Mutating a minibinder against a Bacteroidota acyl-CoA thioesterase

The target was an acyl-CoA thioesterase from an unclassified member of the Bacteroidota, possibly one domain of the full protein. Its binding site combined the edge of a beta strand with a neighboring helix and loops, and the design was a 68-residue minibinder. All structures and binding effects here are model predictions, so experiments might show something different.

Target sequence: MEFKKELEDFTHIIKIPIRYNDMDTFGHVNNKAYLSYLEEARIDFHKKVFNWNGKLDFNAVVAKIEINYLKPVFYGDTLYAYTRLSNIGNKSFEITTVFVVEKTDSKLIKVSDSKVVLVTIDLKTGKTAIISETEREKLEPLLNSKS

Starting binder: SPEDELREFLEDFASQFENATAEYTIELLEDPEGKKYYRLDMTIYNEDGDVLVELTAYVPKEYFKYRR

Computed backbone of the complex, before any changes:
Amino acid sequence: MEFKKELEDFTHIIKIPIRYNDMDTFGHVNNKAYLSYLEEARIDFHKKVFNWNGKLDFNAVVAKIEINYLKPVFYGDTLYAYTRLSNIGNKSFEITTVFVVEKTDSKLIKVSDSKVVLVTIDLKTGKTAIISETEREKLEPLLNSKS
Amino acid sequence: SPEDELREFLEDFASQFENATAEYTIELLEDPEGKKYYRLDMTIYNEDGDVLVELTAYVPKEYFKYRR
Repeated sequence: MEFKKELEDFTHIIKIPIRYNDMDTFGHVNNKAYLSYLEEARIDFHKKVFNWNGKLDFNAVVAKIEINYLKPVFYGDTLYAYTRLSNIGNKSFEITTVFVVEKTDSKLIKVSDSKVVLVTIDLKTGKTAIISETEREKLEPLLNSKS
Repeated sequence: SPEDELREFLEDFASQFENATAEYTIELLEDPEGKKYYRLDMTIYNEDGDVLVELTAYVPKEYFKYRR
């Protein structure tokens, strides 16, 4: 019951194209493929939040990944990534991504969840930098999304 | 074995970082309800010894049932 309500807090949704090469020999999406899917969700989030008019400009790098593998995913499954901002620090922000399989009867099954911490980088020096006021203004409204 | 598969996963992830070193642990743990799971912890360091990335993963032991 609470899983569908959990998804209401998520602001960004993409469909993940499961690739045949993502399978292990037993037809099960391998664990490293989830890291690629997580990157796709992160890029989509970043593009929509920070660079809504053009090409993606990265001024943040991944510093921490936490991922929970809950249930296997198989070739032919309909897979979605639901992403939301879950925390903002001084130099970093955290996004939460939930991977969901939609069954033919429209039942939603949580198959994995993750948290990724990104750290802001000054592109000229390569060193960590405080999140700019402009970036913070784009991020903060996402923390107060509806529940 | 599940531990060997998890080790391969961690080493494969680490391999994408050139000129880096990785340290990791794999622990088989049990939740309060008696269900067993693996906790993976990995830290990747650059040539200067700075932390590049930390990874934590949780994998239920029963996850491996679907492979055998």

The binder's third strand paired with the target's strand through backbone hydrogen bonds to A63, I65, I67 and Y69. Its first helix lay against target N31, K32 and L35, and its tail reached the loop carrying target D24, F26 and H28. Each mutant was built on, and compared with, the best design so far, called the reference.

The first mutation was T56->I, in the binder's pairing strand, where threonine made backbone bonds to target I65 and I67 and leaned on E66. It was predicted to boost binding, and the mutant became the reference. Isoleucine kept those contacts and added target K64, which binder E54 now touched too. Both side chains are beta-branched and suit a strand, but isoleucine probably covered the hydrocarbon stems of K64 and E66 better.

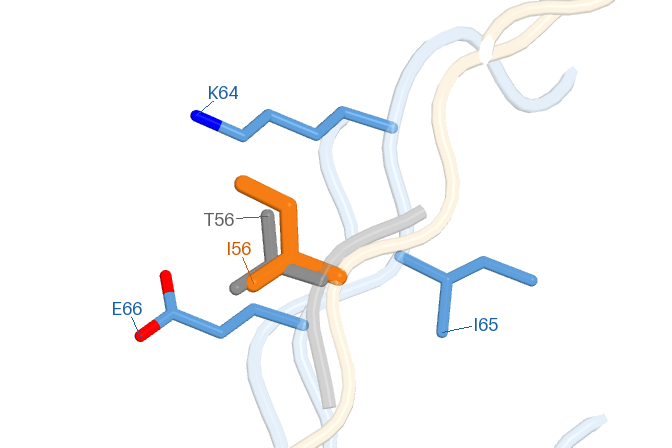
T56->I beside target K64, I65 and E66, with the old side chain gray, the new one orange and target residues blue. The close-ups each come from a single predicted structure, whose polar contacts are dashed; a bond that most other predictions lack is treated as absent in the text.

Next came Q16->D with V59->I. Binder Q16, in the first helix, had no stable partner, while V59 rested against target Y69. Predicted binding was essentially unchanged, and the reference stood. D16 formed a salt bridge with target K32 and I59 stayed on Y69, but binder P60 lost Y69 and binder E5 came near the like-charged target D24. Gains and losses may have cancelled.

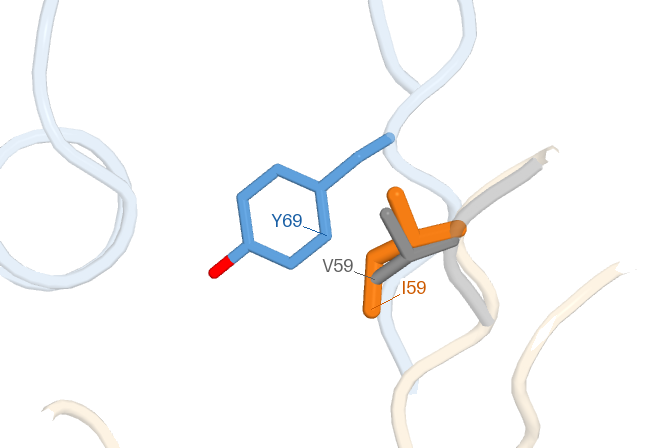
V59->I next to target Y69.

E54->I replaced a strand glutamate that bonded through its backbone to target A63 and I65 and lay against K64. The computed effect was neutral, so it was not kept. Isoleucine made the same contacts, suggesting that the negative charge had contributed little.

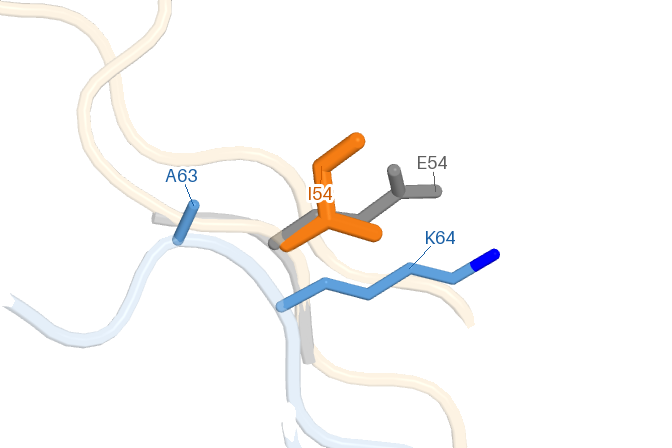
E54->I with target A63 and K64.

F13->W and Y63->Q were made together. Binder F13, in the first helix, sat against target L35 and I65, and Y63, in the second, against K71 and P72. The pair was computed to be favorable, and both were carried forward. W13 retained the phenylalanine's partners, Q63 hydrogen-bonded to target N31, and binder L55 came into contact with target L35. A fuller hydrophobic cluster or the polar contact could explain the gain, but neither mutation was tested alone.

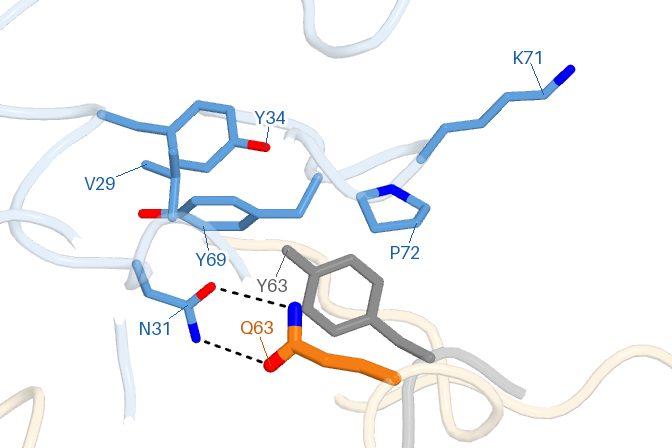
Y63->Q among target V29, N31, Y34, Y69, K71 and P72.

The following mutant combined V53->I, E54->I and Y58->K along the pairing strand. Binder V53 touched target V62 and A63, E54 lay against K64, and Y58 covered E66 and N68 while its backbone bonded to I67 and Y69. This set was predicted to boost binding and became the new reference. I53 now met V62 and I65, I54 remained on K64, and K58 kept N68 and the backbone bonds, although binder I56 lost K64. Since E54->I had been neutral earlier, the gain plausibly came from I53 reaching I65 or from a positive charge near the acidic E66, though no salt bridge appeared.

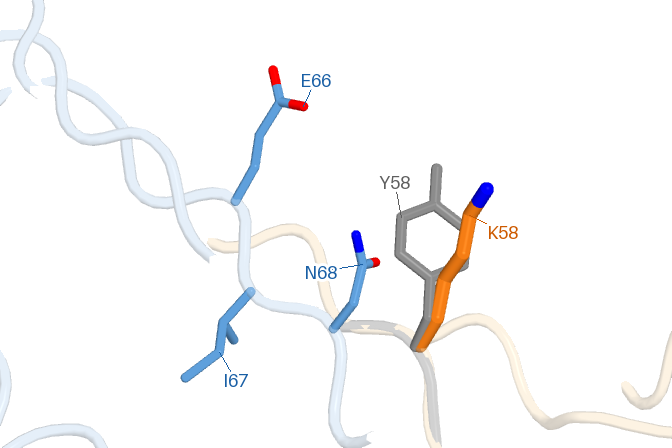
Y58->K near target E66, I67 and N68.

Y66->R altered a residue in the binder's tail that only grazed target F26 and H28. It made no appreciable difference to predicted binding and was set aside. Arginine found no lasting partner, and there had apparently been little to lose.

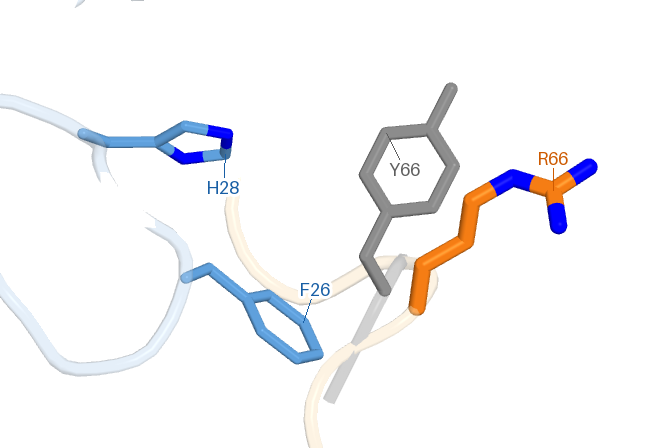
Y66->R by target F26 and H28.

L6->I, F9->A and K58->E were then combined. In the binder's first helix, L6 brushed target N31 and F9 nestled against N31, K32 and L35, while strand residue K58 touched N68. The result was computed to be strongly unfavorable. I6 stayed peripheral, A9 only skimmed target N30 and K32, and E58 kept just the backbone bonds. Binder P60 gained target L70, but binder L55 lost L35. Removing the ring probably hollowed out the helix contact, and a negative charge near target E66 may have added to the cost.

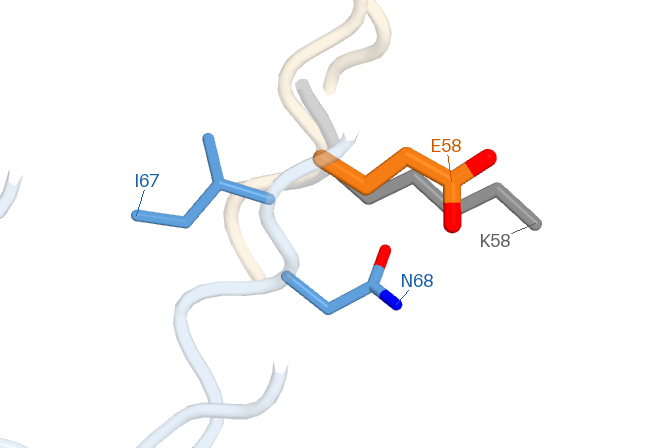
K58->E alongside target I67 and N68.

Another mutant carried L52->I, L55->V and P60->G. Binder L52 hardly reached target V62 and A63, L55 pressed against L35 and I65, and P60 rested on Y69. Predicted binding diminished sharply. I52 remained marginal, V55 made only faint contact with I65, and binder F9 lost target L35. G60 gained a backbone bond to target Y69, which binder Q63 also now touched. These additions evidently did not offset what was likely a looser hydrophobic cluster and a more flexible backbone.

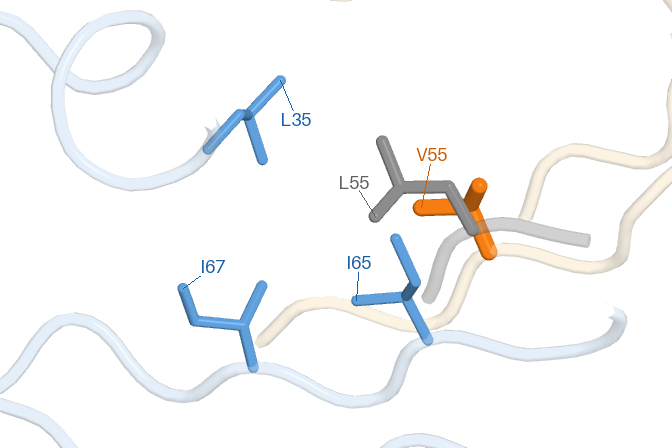
L55->V facing target L35, I65 and I67.

F9->V was tried with K58->E and Y66->L, replacing the ring on target N31, K32 and L35, the lysine on N68, and the tyrosine at the fringe of F26 and H28. The combination was predicted to diminish binding greatly. L66 settled against H28, but V9 scarcely reached K32 and E58 lost its hold on N68. Binder I53 also came away from target I65, and L55 from L35. As in the F9->A mutant, a small residue at 9 came with glutamate at 58, so their costs could not be separated.

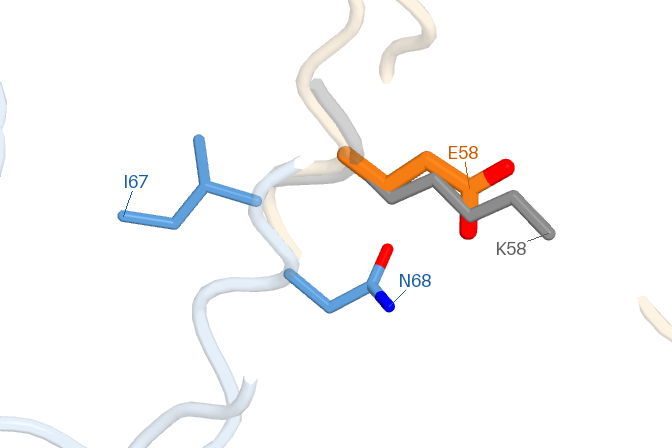
K58->E with target I67 and N68.

W13->V, made alone, shortened the helix residue lying against target L35 and I65. It was computed to be unfavorable. Valine only brushed L35, and binder L55 lost that leucine too. The large ring seemed both to fill space and to support its neighbor, and valine is also a poorer helix former.

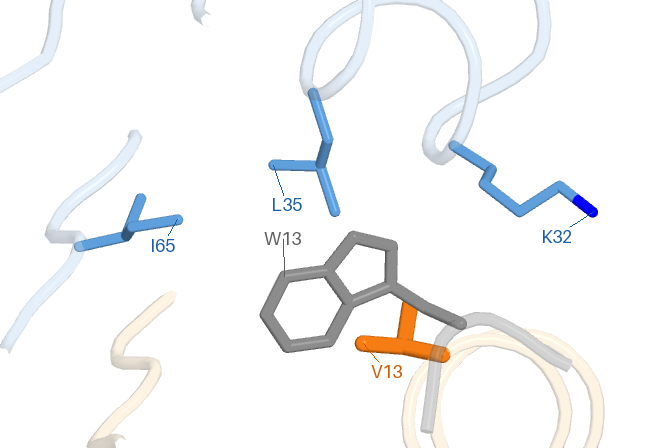
W13->V opposite target K32, L35 and I65.

D12->L, L52->I and Q63->E came next. Binder D12 formed a salt bridge with target K32, L52 sat at the margin near V62 and A63, and Q63 hydrogen-bonded to N31. Together they were predicted to diminish binding. L12 still touched K32 but could not pair with its charge, I52 changed little, and E63 merely grazed N31 and Y69. Losing either polar interaction could account for the decline.

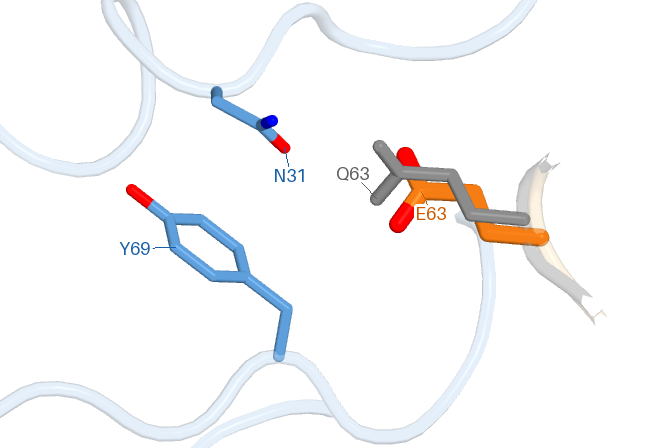
Q63->E near target N31 and Y69.

I54->R, K58->H and V59->I changed strand residues whose side chains met target K64, N68 and Y69, respectively. Computed binding stayed about level, and the reference was retained. The backbone pairing survived, H58 hydrogen-bonded to N68, and I59 stayed on Y69, while R54 put a positive charge close to K64. Any repulsion was presumably mild or balanced by the new bond.

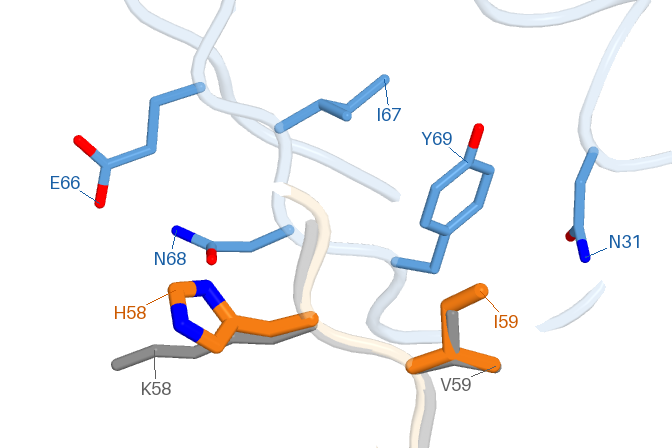
K58->H and V59->I with target N31, E66, I67, N68 and Y69.

L55->A on its own trimmed the strand leucine that contacted target L35 and I65. The model predicted diminished binding. Alanine lost L35 and scarcely reached I65. Leucine's length probably let it bridge the target's helix and strand, a job a methyl group could not do.

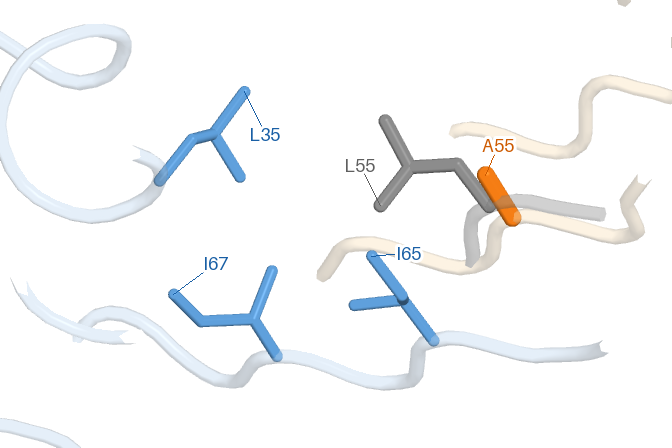
L55->A with target L35, I65 and I67.

W13->Y, K58->N and Q63->Y replaced the binder residues on target L35 and I65, on N68, and on N31, respectively. This mutant was computed to be unfavorable. N58 hydrogen-bonded to N68, and Y63 bonded to N31 while regaining K71 and P72, but Y13 held only L35. Losing I65 may have outweighed the added contacts, though the charge at 58 had gone as well.

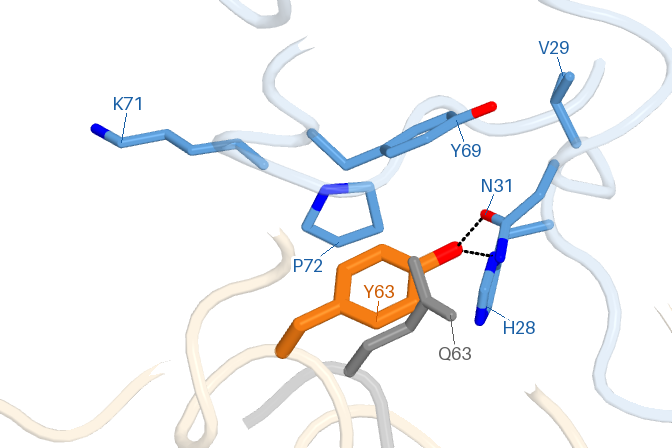
Q63->Y among target H28, V29, N31, Y69, K71 and P72.

F9->M was paired with I54->W. Binder F9 spanned target N31, K32 and L35, and I54 lay against K64. The pair was predicted to diminish binding. W54 reproduced the isoleucine's contacts, whereas M9 kept N31 and K32 without L35, which binder L55 also lost. A flexible methionine probably filled this space less well than the ring, although tryptophan may have shared the blame.

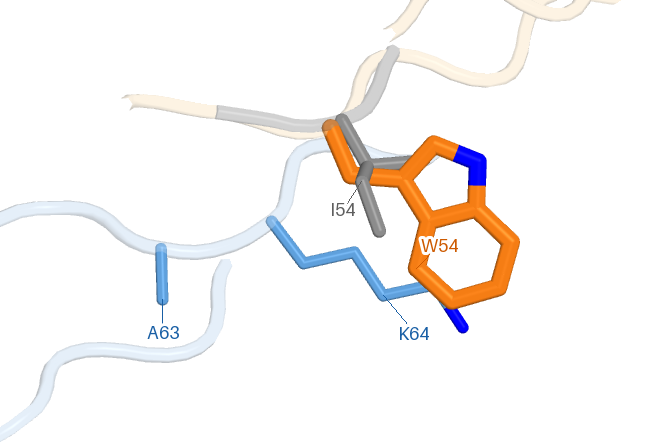
I54->W beside target A63 and K64.

I56->R, Q63->E and R67->P were introduced together. Binder I56 leaned on target E66, Q63 bonded to N31, and R67 in the tail formed a salt bridge with D24 while lying against F26. The computed effect was unfavorable. R56 kept its backbone bonds but left E66 and approached the like-charged K64. E63 lost the N31 bond, and P67 lost the salt bridge and most contact with F26. Each change offered a plausible cause.

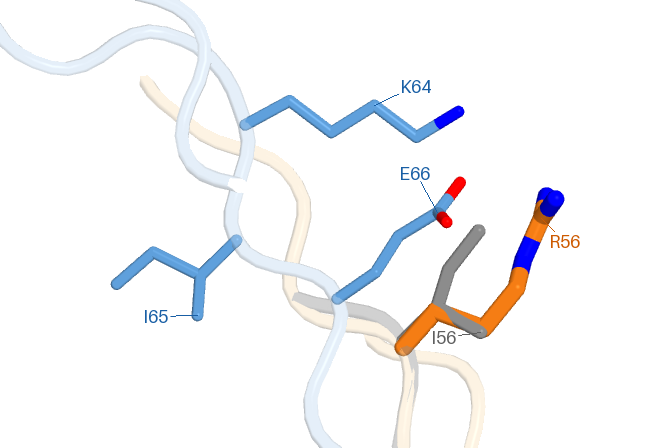
I56->R with target K64, I65 and E66.

L52->S and I54->F altered the marginal leucine near target V62 and A63 and the isoleucine on K64. Binding was predicted to diminish. Both new residues made much the same contacts as before, though binder L55 lost target L35. The direct contacts did not explain the result, and the cause may have been a subtle shift of the binder's strand.

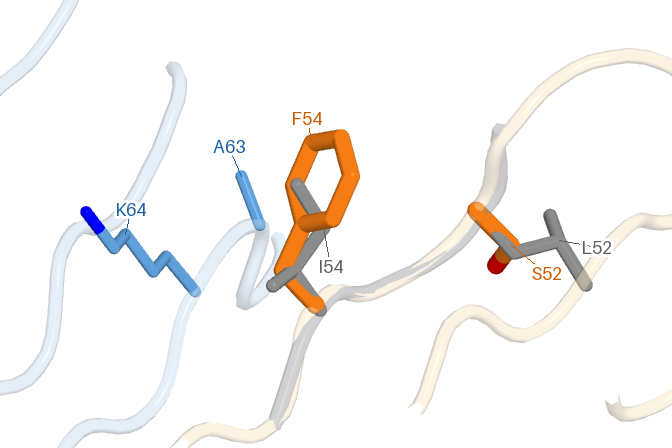
I54->F and L52->S with target A63 and K64.

L55->V, K58->Y and Q63->N replaced the leucine on target L35 and I65, the lysine on N68, and the glutamine bonded to N31. This was computed to be highly unfavorable. Y58 covered E66 and N68, but V55 kept only a trace of contact with I65, the shorter N63 lost the N31 bond, and binder D12 lay less closely against target K32. The drop exceeded that for L55->A alone, so several losses probably added up.

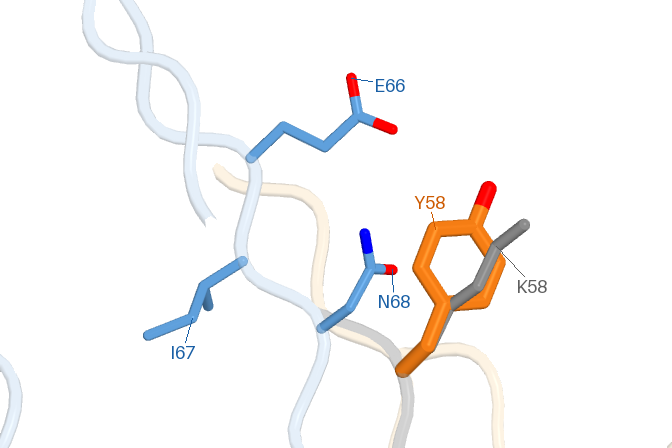
K58->Y along target E66, I67 and N68.

The best design overall was therefore the reference carrying F13->W, V53->I, E54->I, T56->I, Y58->K and Y63->Q. It was predicted to bind far better than the start, with a confidently modelled interface.

Final binder: SPEDELREFLEDWASQFENATAEYTIELLEDPEGKKYYRLDMTIYNEDGDVLIILIAKVPKEQFKYRR

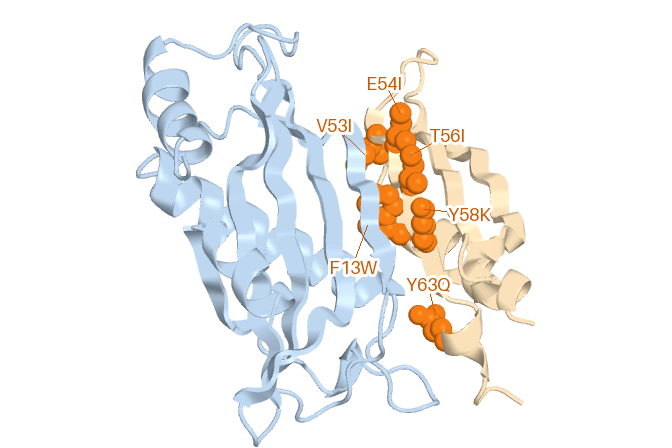
The final complex, with the target pale blue, the binder pale orange and side chains that differ from the start as orange spheres.

The predictions favored a binder that paired a strand with the backbone of target A63 through Y69 and covered target L35 and I65 with large hydrophobic side chains. Binder F9, W13 and L55 formed that cluster, joined by I53. Single mutations showed the predicted cost of shrinking 13 or 55, and every mutant that replaced F9 also fared worse. Beside the stems of target K64 and E66, isoleucine was preferred to threonine at binder position 56.

Around this core, the favored design held D12 against target K32, Q63 against N31, R67 against D24 and F26, K58 against N68, and V59 and P60 against Y69, although these roles were not isolated. Binder position 66 tolerated arginine, and 54 accepted glutamate or isoleucine. On the evidence of combined mutants, the predictions argued against glutamate at 58 or 63, aromatics at 54 and arginine at 56. Above all, they disfavored gaining peripheral contacts at the expense of the hydrophobic cover over target L35 and I65.